The starting design was a 79-residue minibinder directed against a hydroxymethylpyrimidine kinase from Pseudomonadota. All structures and binding effects described here were computed, and none has been tested by experiment.

Target sequence: MKRINALTIAGTDPSGGAGIQADLKAFSALGAYGTSVITALVAQNTRGVQSVYHIEPAFVAAQLDSVLSDVRIDSAKIGMLANADIVRAVGERLRHYKLPYVVLDTVMLAKSGDPLLAPEAVGSIRRELMPLVSIITPNLPEAAALLACAPAQNEIANA

Starting binder sequence: SRIIIISKDDLEKIMKEMIEEIKKGKKKGKSGWELIVELIKKLSEYIKKKVKGNDKTLKILAKLLAASLFEEFREILFN

This is the structural model for those sequences.
């Protein structure tokens, strides 16, 4: 089988259990060639998140250009995006490169429960990324946030 | 233009079933590789219910979705 090249677009987790660290490990374990674009540097451990350093949106775009102009990417997984400016930068570059499969993991909280996504970024995800993605993987609160008023969880589950 | 929605709750259910199979597999001496193959198979079967596609597409999507489950697998496979 021809090698699958996968891209993760997310923040870091220096403890290795989430973020681009976990994604790259999963890609390798599954026989894929993994690549990454970092949206935020996160100081965290298994007990929680201590601080977050957001990568400038232009530098997120630069990383995307470096990878996507050079490596044929078969699929991308989008995780933690942090804020609306980064969402917009990611959306603009993915519109340009037109990847065949995009999975959006609508990450709003860390595994510790700490918030990772600015509330105003939810609207940006809906406007800028939803038209570009093949699959989204929300939990119930995330689905409700994306729909802005959603008691209609059955429509999301049935799609 | 049409977005496929796969709930995290459904993925969690698949993981819970897989954890039970991992416990059985460890008792029978299955390797970590064999357990990963079983995960991809289960995820592929689940995705087939949601998405029409060839085996290559289903396998790519299964691998992407498995990334969200890695922390749970790492703990089980390496402990």
């Amino acid at each position: 089988m021809k090698r699958i090249n996968a891209l993760t677009i997310a923040g870091t987790d220096p403890s290795g259990g989430a973020g681009i660290q976990a994604d790259l490990k999963a890609f390798s374990a599954l026989g894929a060639y993994g690549t990454s674009v970092i949206t935020a540097l996160v100081a965290q451990n298994t007990r929680g998140v201590q601080s977050v350093y957001h990568i400038e949106p232009a530098f997120v775009a630069a990383q995307l250009d470096s990878v996507l102009s050079d490596v044929r990417i078969d699929s991308a997984k989008i995780g933690m995006l942090a804020n609306a400016d980064i969402v917009r930068a990611v959306g603009e570059r993915l519109r340009h490169y037109k990847l065949p499969y995009v999975v959006l993991d609508t990450v709003m909280l860390a595994k510790s429960g700490d918030p990772l996504l600015a509330p105003e970024a939810v609207g940006s995800i809906r406007r800028e990324l939803m038209p570009l993605v093949s699959i989204i993987t929300p939990n119930l609160p995330e689905a409700a946030a994306l729909l802005a008023c959603a008691p209609a969880q059955n429509e999301i589950a049935n799609a | 233009s049409r977005i496929i929605i796969i709930s995290k709750d459904d993925l969690e259910k698949i993981m819970k079933e897989m954890i039970e199979e991992i416990k059985k597999g460890k008792k029978k001496g299955k390797s970590g590789w064999e357990l990963i193959v079983e995960l991809i198979k289960k995820l592929s079967e689940y995705i087939k219910k949601k998405v029409k596609g060839n085996d290559k597409t289903l396998k790519i999507l299964a691998k992407l979705l498995a990334a969200s489950l890695f922390e749970e697998f790492r703990e089980i496979l390496f402990n």

The binder's N-terminal loop lay along the target segment from Ser134 to Pro138, held by backbone hydrogen bonds. Its second and fourth helices met the target helix bearing Ala26 and Leu30, while its third reached across to strand residues including the target's Ile4, Ser75 and Tyr101. Substitutions below always refer to the binder.

## Ile6Met/Lys59His

Ile6, in the N-terminal loop, packed against target Ile135 and made a backbone hydrogen bond to Ile136; Lys59, in helix 3, had no steady partner. Predicted binding was weaker, and the variant could not be placed with confidence. Losing a β-branched side chain may have loosened the extended loop, although His59 could also have contributed.

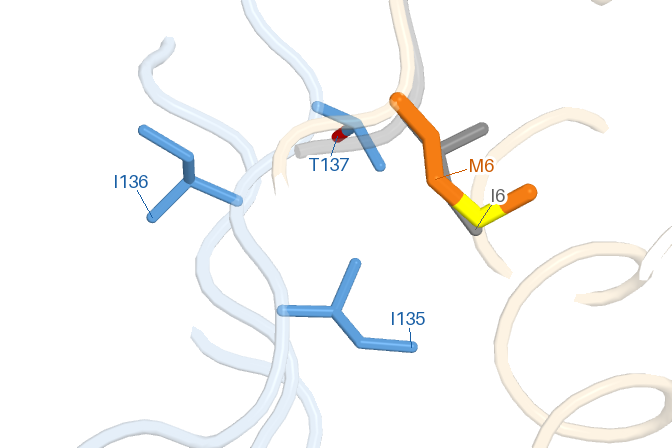
Ile6Met beside target Ile135, Ile136 and Thr137, with the old side chain gray, the new one orange and target residues blue. Only one of the repeated predictions is pictured each time, with dashes for its possible hydrogen bonds; only those that persist from model to model count as bonds in the text.

## Lys8Leu/Lys63Glu

Lys8, in helix 1, formed salt bridges with target Asp105 and Glu142. Lys63, in helix 3, touched target Ile4 and Leu30 and hydrogen-bonded to the latter's backbone. The modelled interface deteriorated, leaving no reliable pose. Leucine cannot pair with acidic groups, and glutamate cannot donate that hydrogen bond, so either change may have been costly.

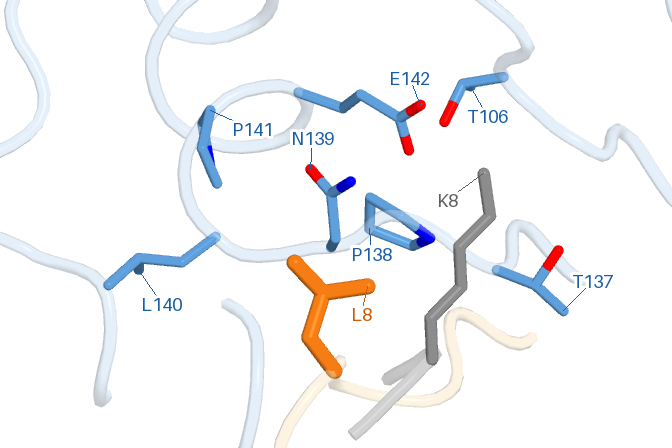
Lys8Leu, laid onto the earlier pose, near target Thr137, Pro138, Asn139 and Glu142.

## Ile5Phe/Glu71His

Loop residue Ile5 rested on target Ile136, Pro138 and Ile156, and Glu71 of helix 4 on target Gly17. Predicted affinity was lower with this pair. No dependable pose emerged; a ring may fit poorly at position 5, but its effect was not separated from that of His71.

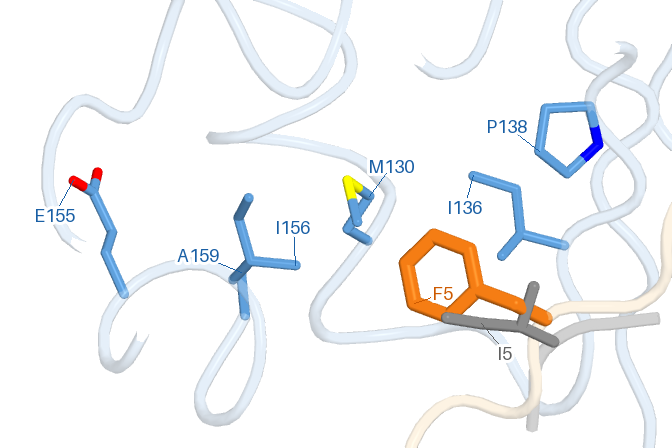
Ile5Phe among target Met130, Ile136, Pro138 and Ile156.

## Ile36Val/Lys63Ile

Ile36 in helix 2 and Lys63 in helix 3 both contacted target Leu30, the lysine also reaching target Ile4. The modelled interface improved, and this variant became the best design so far. Both new residues packed on Leu30, while binder Lys59 and Leu65 gained contacts with target Ile4 and Ile135, respectively. Removing a charge from a nonpolar patch plausibly outweighed the lost hydrogen bond, though neither substitution was tried alone.

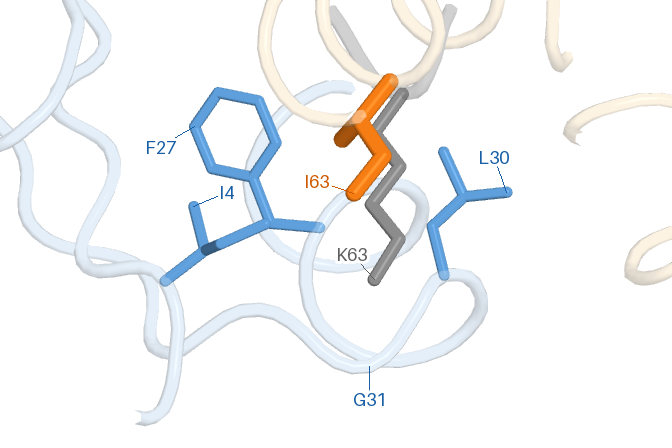
Lys63Ile near target Ile4, Phe27, Leu30 and Gly31.

## Leu65Tyr

Leu65, in helix 3, now lay against target Ile135. With tyrosine there, predicted binding was much weaker. The binder had no well-defined placement, suggesting that the larger, polar-tipped ring could not be accommodated.

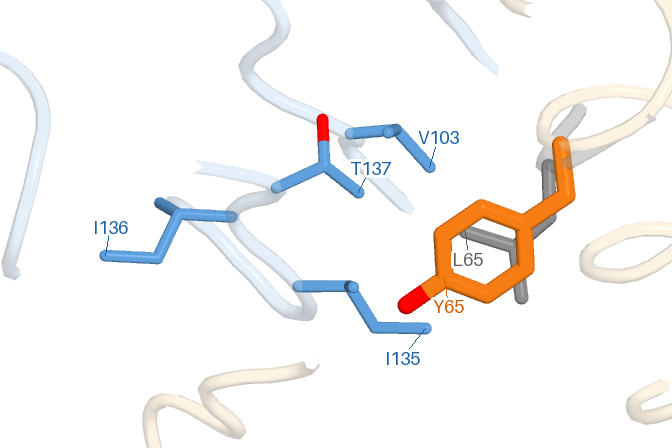
Leu65Tyr beside target Val103, Ile135, Ile136 and Thr137.

## Ile40Leu

Ile40, in helix 2, also packed against target Leu30. Exchanging it for its isomer lowered predicted affinity. Leu40 kept the contact, but the binder shifted: Val36 left Leu30, and new contacts formed with target Gly17, Asp23 and Asp105. Side-chain shape at this position apparently helped set the binder's position.

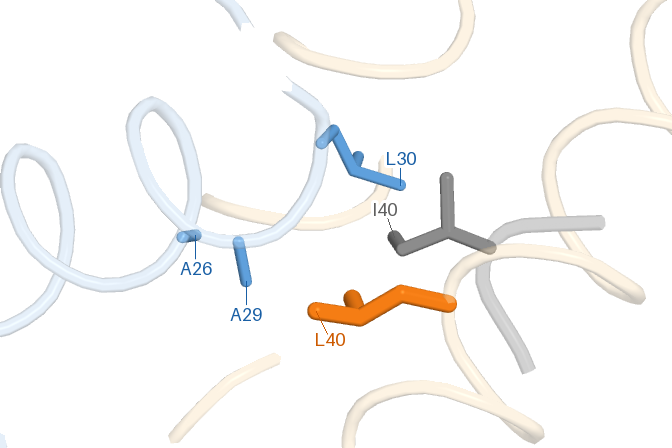
Ile40Leu, with the old binder laid onto the new pose, near target Ala26, Ala29 and Leu30.

## Ile6Tyr/Lys8Ser

Ile6 packed on target Ile135, while Lys8 paired with target Asp105 and lay along Thr137 to Asn139. The modelled interface deteriorated sharply, and no credible pose remained. Serine cannot replace the salt bridge and tyrosine may have crowded the loop, but their shares of the loss are unknown.

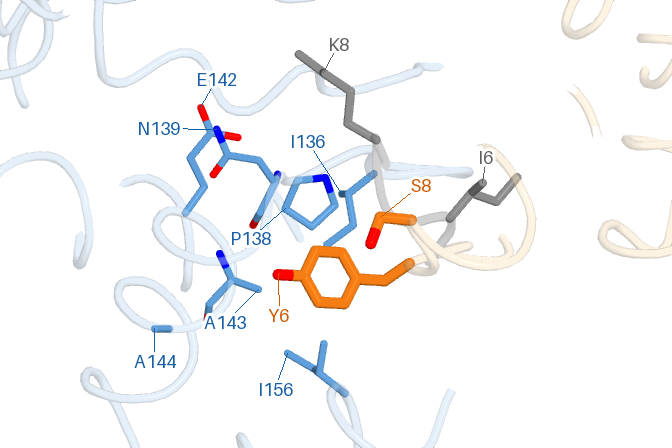
Lys8Ser and Ile6Tyr, laid onto the earlier pose, near target Ile136, Pro138, Asn139 and Glu142.

## Ile4Thr/Lys8Arg

The binder's Ile4 made backbone hydrogen bonds to target Ser134 and Ile136 and touched Ile135; Lys8 supplied the salt bridge to target Asp105. Predicted binding was essentially unchanged, and the pair was not carried forward. Thr4 preserved the isoleucine's contacts, and Arg8 kept the salt bridge and a backbone bond to target Pro138 despite losing some packing. Retaining β-branching and positive charge seems to have sufficed.

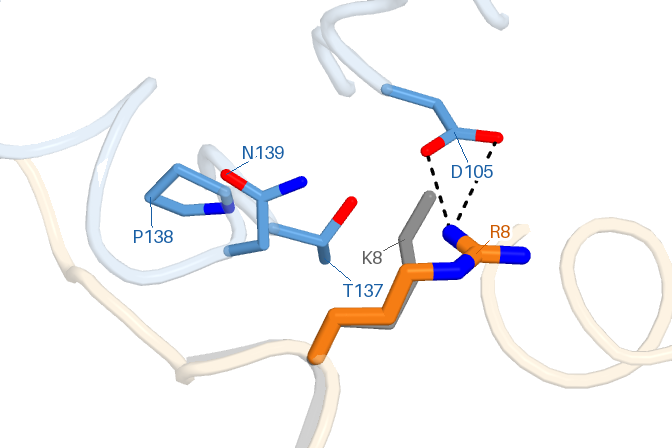
Lys8Arg with target Asp105, Thr137, Pro138 and Asn139.

## Ile5Leu

Ile5 sat against target Ile136, Pro138 and Ile156. Leucine gave lower predicted affinity and an uncertain pose. Because size and hydrophobicity were conserved, the loop probably benefited from isoleucine's branching near the backbone, which phenylalanine had also lacked.

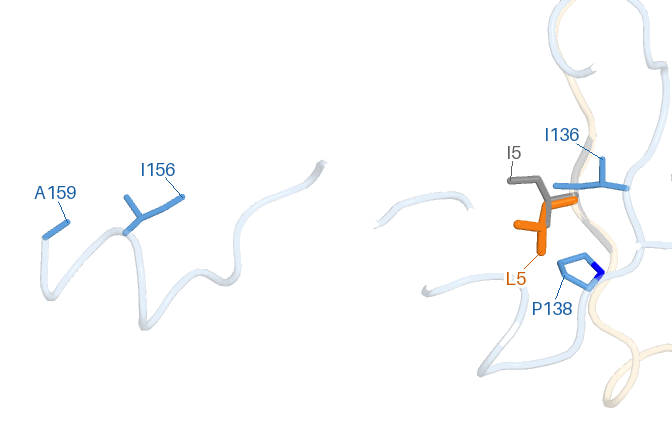
Ile5Leu among target Ile136, Pro138, Ile156 and Ala159.

## Lys8Gln

This variant altered only Lys8, the partner of target Asp105. Binding was predicted to be weaker. Gln8 kept the backbone bond to target Pro138 and touched Asn139, and binder Leu11 gained a contact with Thr137, but the salt bridge disappeared. Together with the leucine, serine and arginine variants, this pointed to a preference for positive charge.

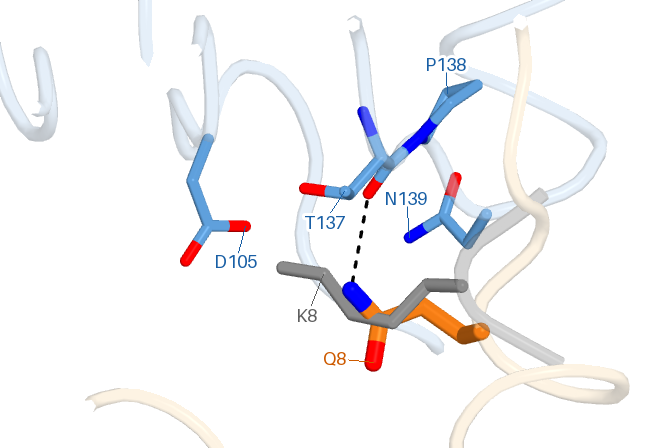
Lys8Gln with target Asp105, Thr137, Pro138 and Asn139.

## Ala67Asn/Glu71Leu

Ala67, in helix 3, packed against target Phe27, whereas Glu71 only grazed target Gly17 and Lys111. The modelled interface deteriorated, and the binder's placement became unreliable. A larger, polar residue may have fitted badly against Phe27, though an effect of Leu71 could not be excluded.

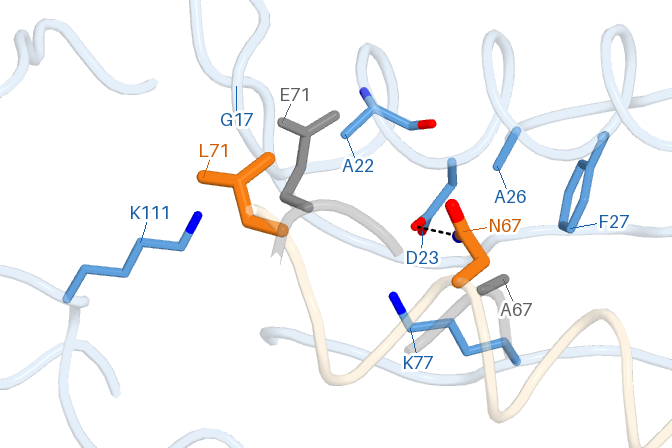
Ala67Asn and Glu71Leu near target Gly17, Asp23, Phe27 and Lys111.

## Lys56Gln/Phe70Met

Lys56, in helix 3, lay near the like-charged target Arg72, and Phe70, in helix 4, rested on target Ala26. Together the substitutions lowered predicted affinity. Gln56 touched target Met1 and Ile4 and hydrogen-bonded to the Lys2 backbone, but Met70 scarcely reached Ala26, and binder Leu65 and Ala67 lost their packing. The missing ring may have outweighed any gain at position 56.

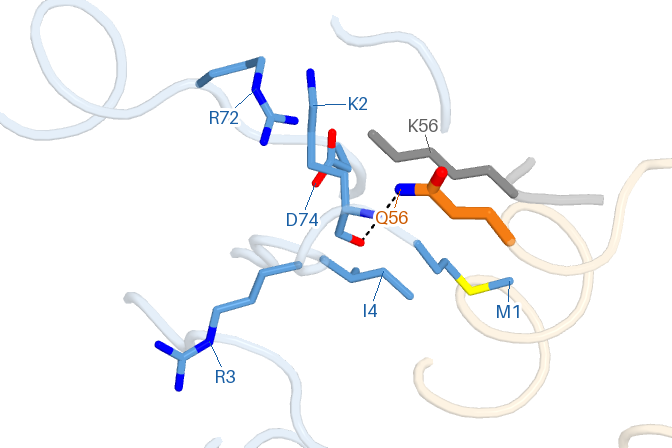
Lys56Gln near target Met1, Lys2, Ile4 and Arg72.

## Phe70Ile

Here Phe70 alone was replaced, removing the ring over target Ala26. Predicted binding was far weaker, with no convincing pose. A short, branched side chain probably could not cover the surface left open by the small alanine, and it is also less favorable in a helix.

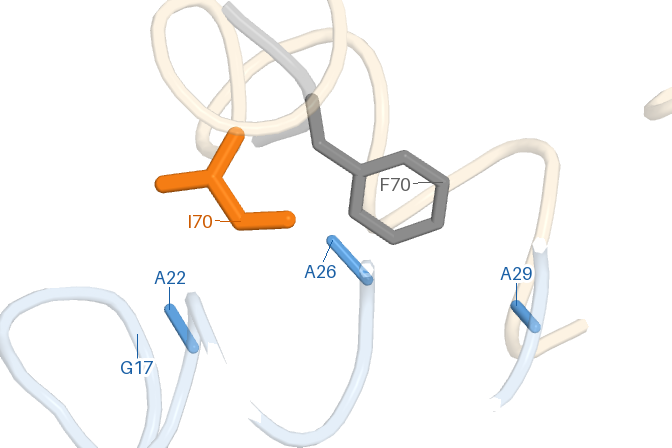
Phe70Ile near target Gly17, Ala22, Ala26 and Ala29.

## Lys56Arg/Phe70Tyr

Lys56, close to target Arg72, and Phe70, on target Ala26, were again changed together. Predicted affinity was higher, making this the best design so far. Although still near Arg72, Arg56 formed a salt bridge with target Asp74 and hydrogen bonds to the backbone of Lys2 and Arg3. Tyr70 covered target Lys25 as well as Ala26. The guanidinium group's multiple donors and the ring's wider coverage could each have helped.

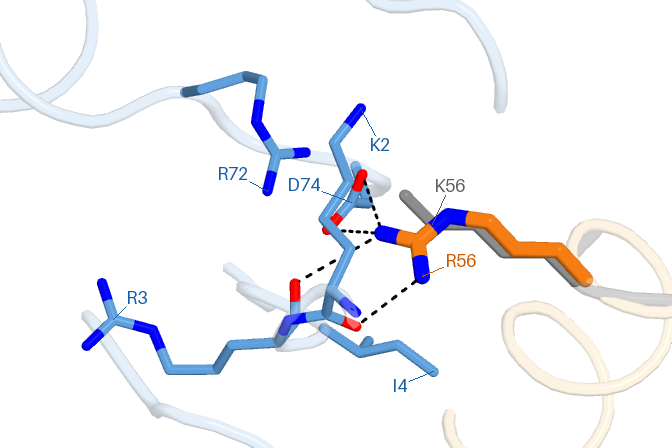
Lys56Arg with target Lys2, Arg3, Arg72 and Asp74.

## Arg56Val

The newly introduced Arg56 linked target Asp74 with the backbone of Lys2 and Arg3. On its replacement by valine, the modelled interface deteriorated. Val56 made no lasting contact, and binder Phe73 lost its packing on target Ala29. The arginine's polar bonds thus appeared to be worth more than any repulsion from target Arg72.

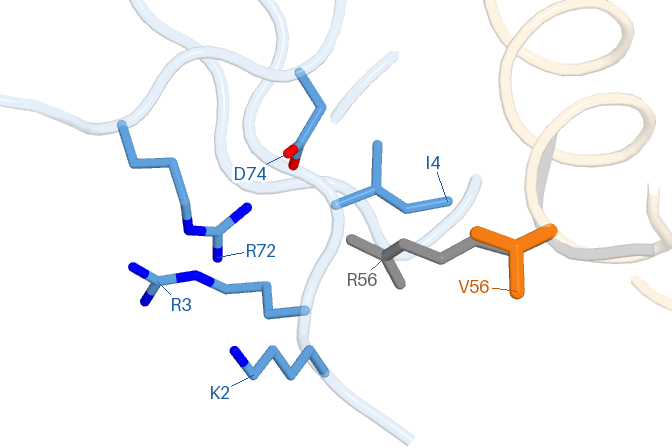
Arg56Val near target Lys2, Arg3, Arg72 and Asp74.

## Leu64Gln

Leu64, in helix 3, packed against target Phe27, Ser75 and Val103. Glutamine made predicted binding much stronger, and the substitution was kept. Gln64 retained that packing, reached target Lys77, and hydrogen-bonded to the Ser75 side chain and the backbone of Leu7 and Ser75. Binder Ile63 also gained a contact with Phe27. The amide probably satisfied polar groups that leucine had merely covered.

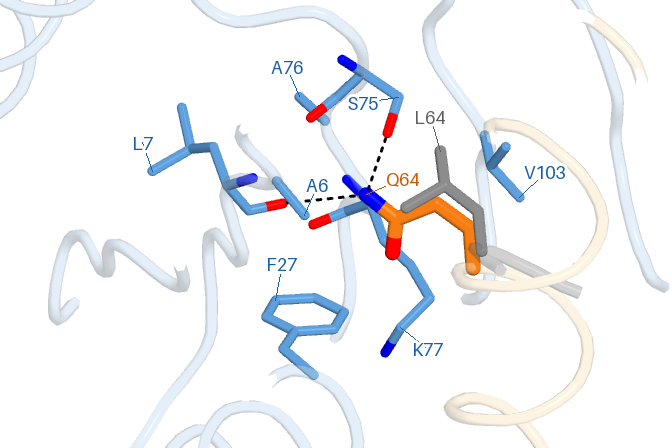
Leu64Gln among target Leu7, Phe27, Ser75, Lys77 and Val103.

## What the target favors

The best design overall carried Ile36Val/Lys56Arg/Lys63Ile/Leu64Gln/Phe70Tyr. Its interface was modelled with confidence, and its predicted binding was far stronger than that of the starting design.

Final binder sequence: SRIIIISKDDLEKIMKEMIEEIKKGKKKGKSGWELVVELIKKLSEYIKKKVKGNDRTLKILAIQLAASLYEEFREILFN

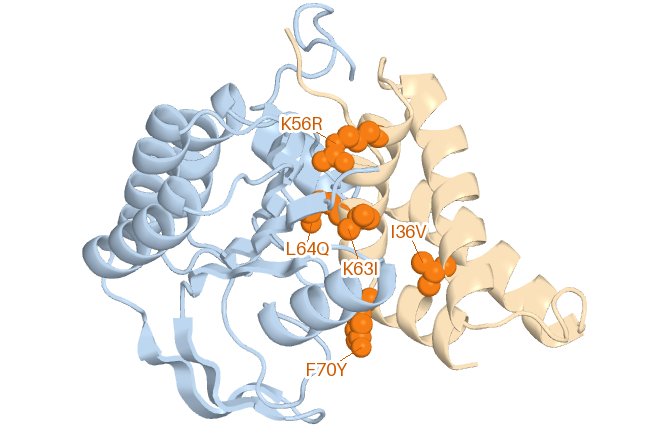
The final complex, with the target pale blue, the binder pale orange and side chains differing from the start as orange spheres.

The predictions favored an extended binder loop bonded to the backbone of target Ser134 and Ile136, with isoleucine at position 5 and probably 6. They favored lysine, or possibly arginine, at position 8 opposite target Asp105, and arginine at 56 opposite Asp74. Around target Leu30, the preferred surface was aliphatic, formed by binder Val36, Ile40 and Ile63, with an aromatic ring at 70 over target Ala26. Position 64 was best served by glutamine, which combined packing with hydrogen bonds to target Leu7 and Ser75.

The models argued against neutral residues at position 8, valine at 56, tyrosine at 65 and loss of the ring at 70, and, less certainly, against enlarging Ala67. Even leucine in place of isoleucine was disfavored at positions 5 and 40, where shape appeared to matter as well as hydrophobicity.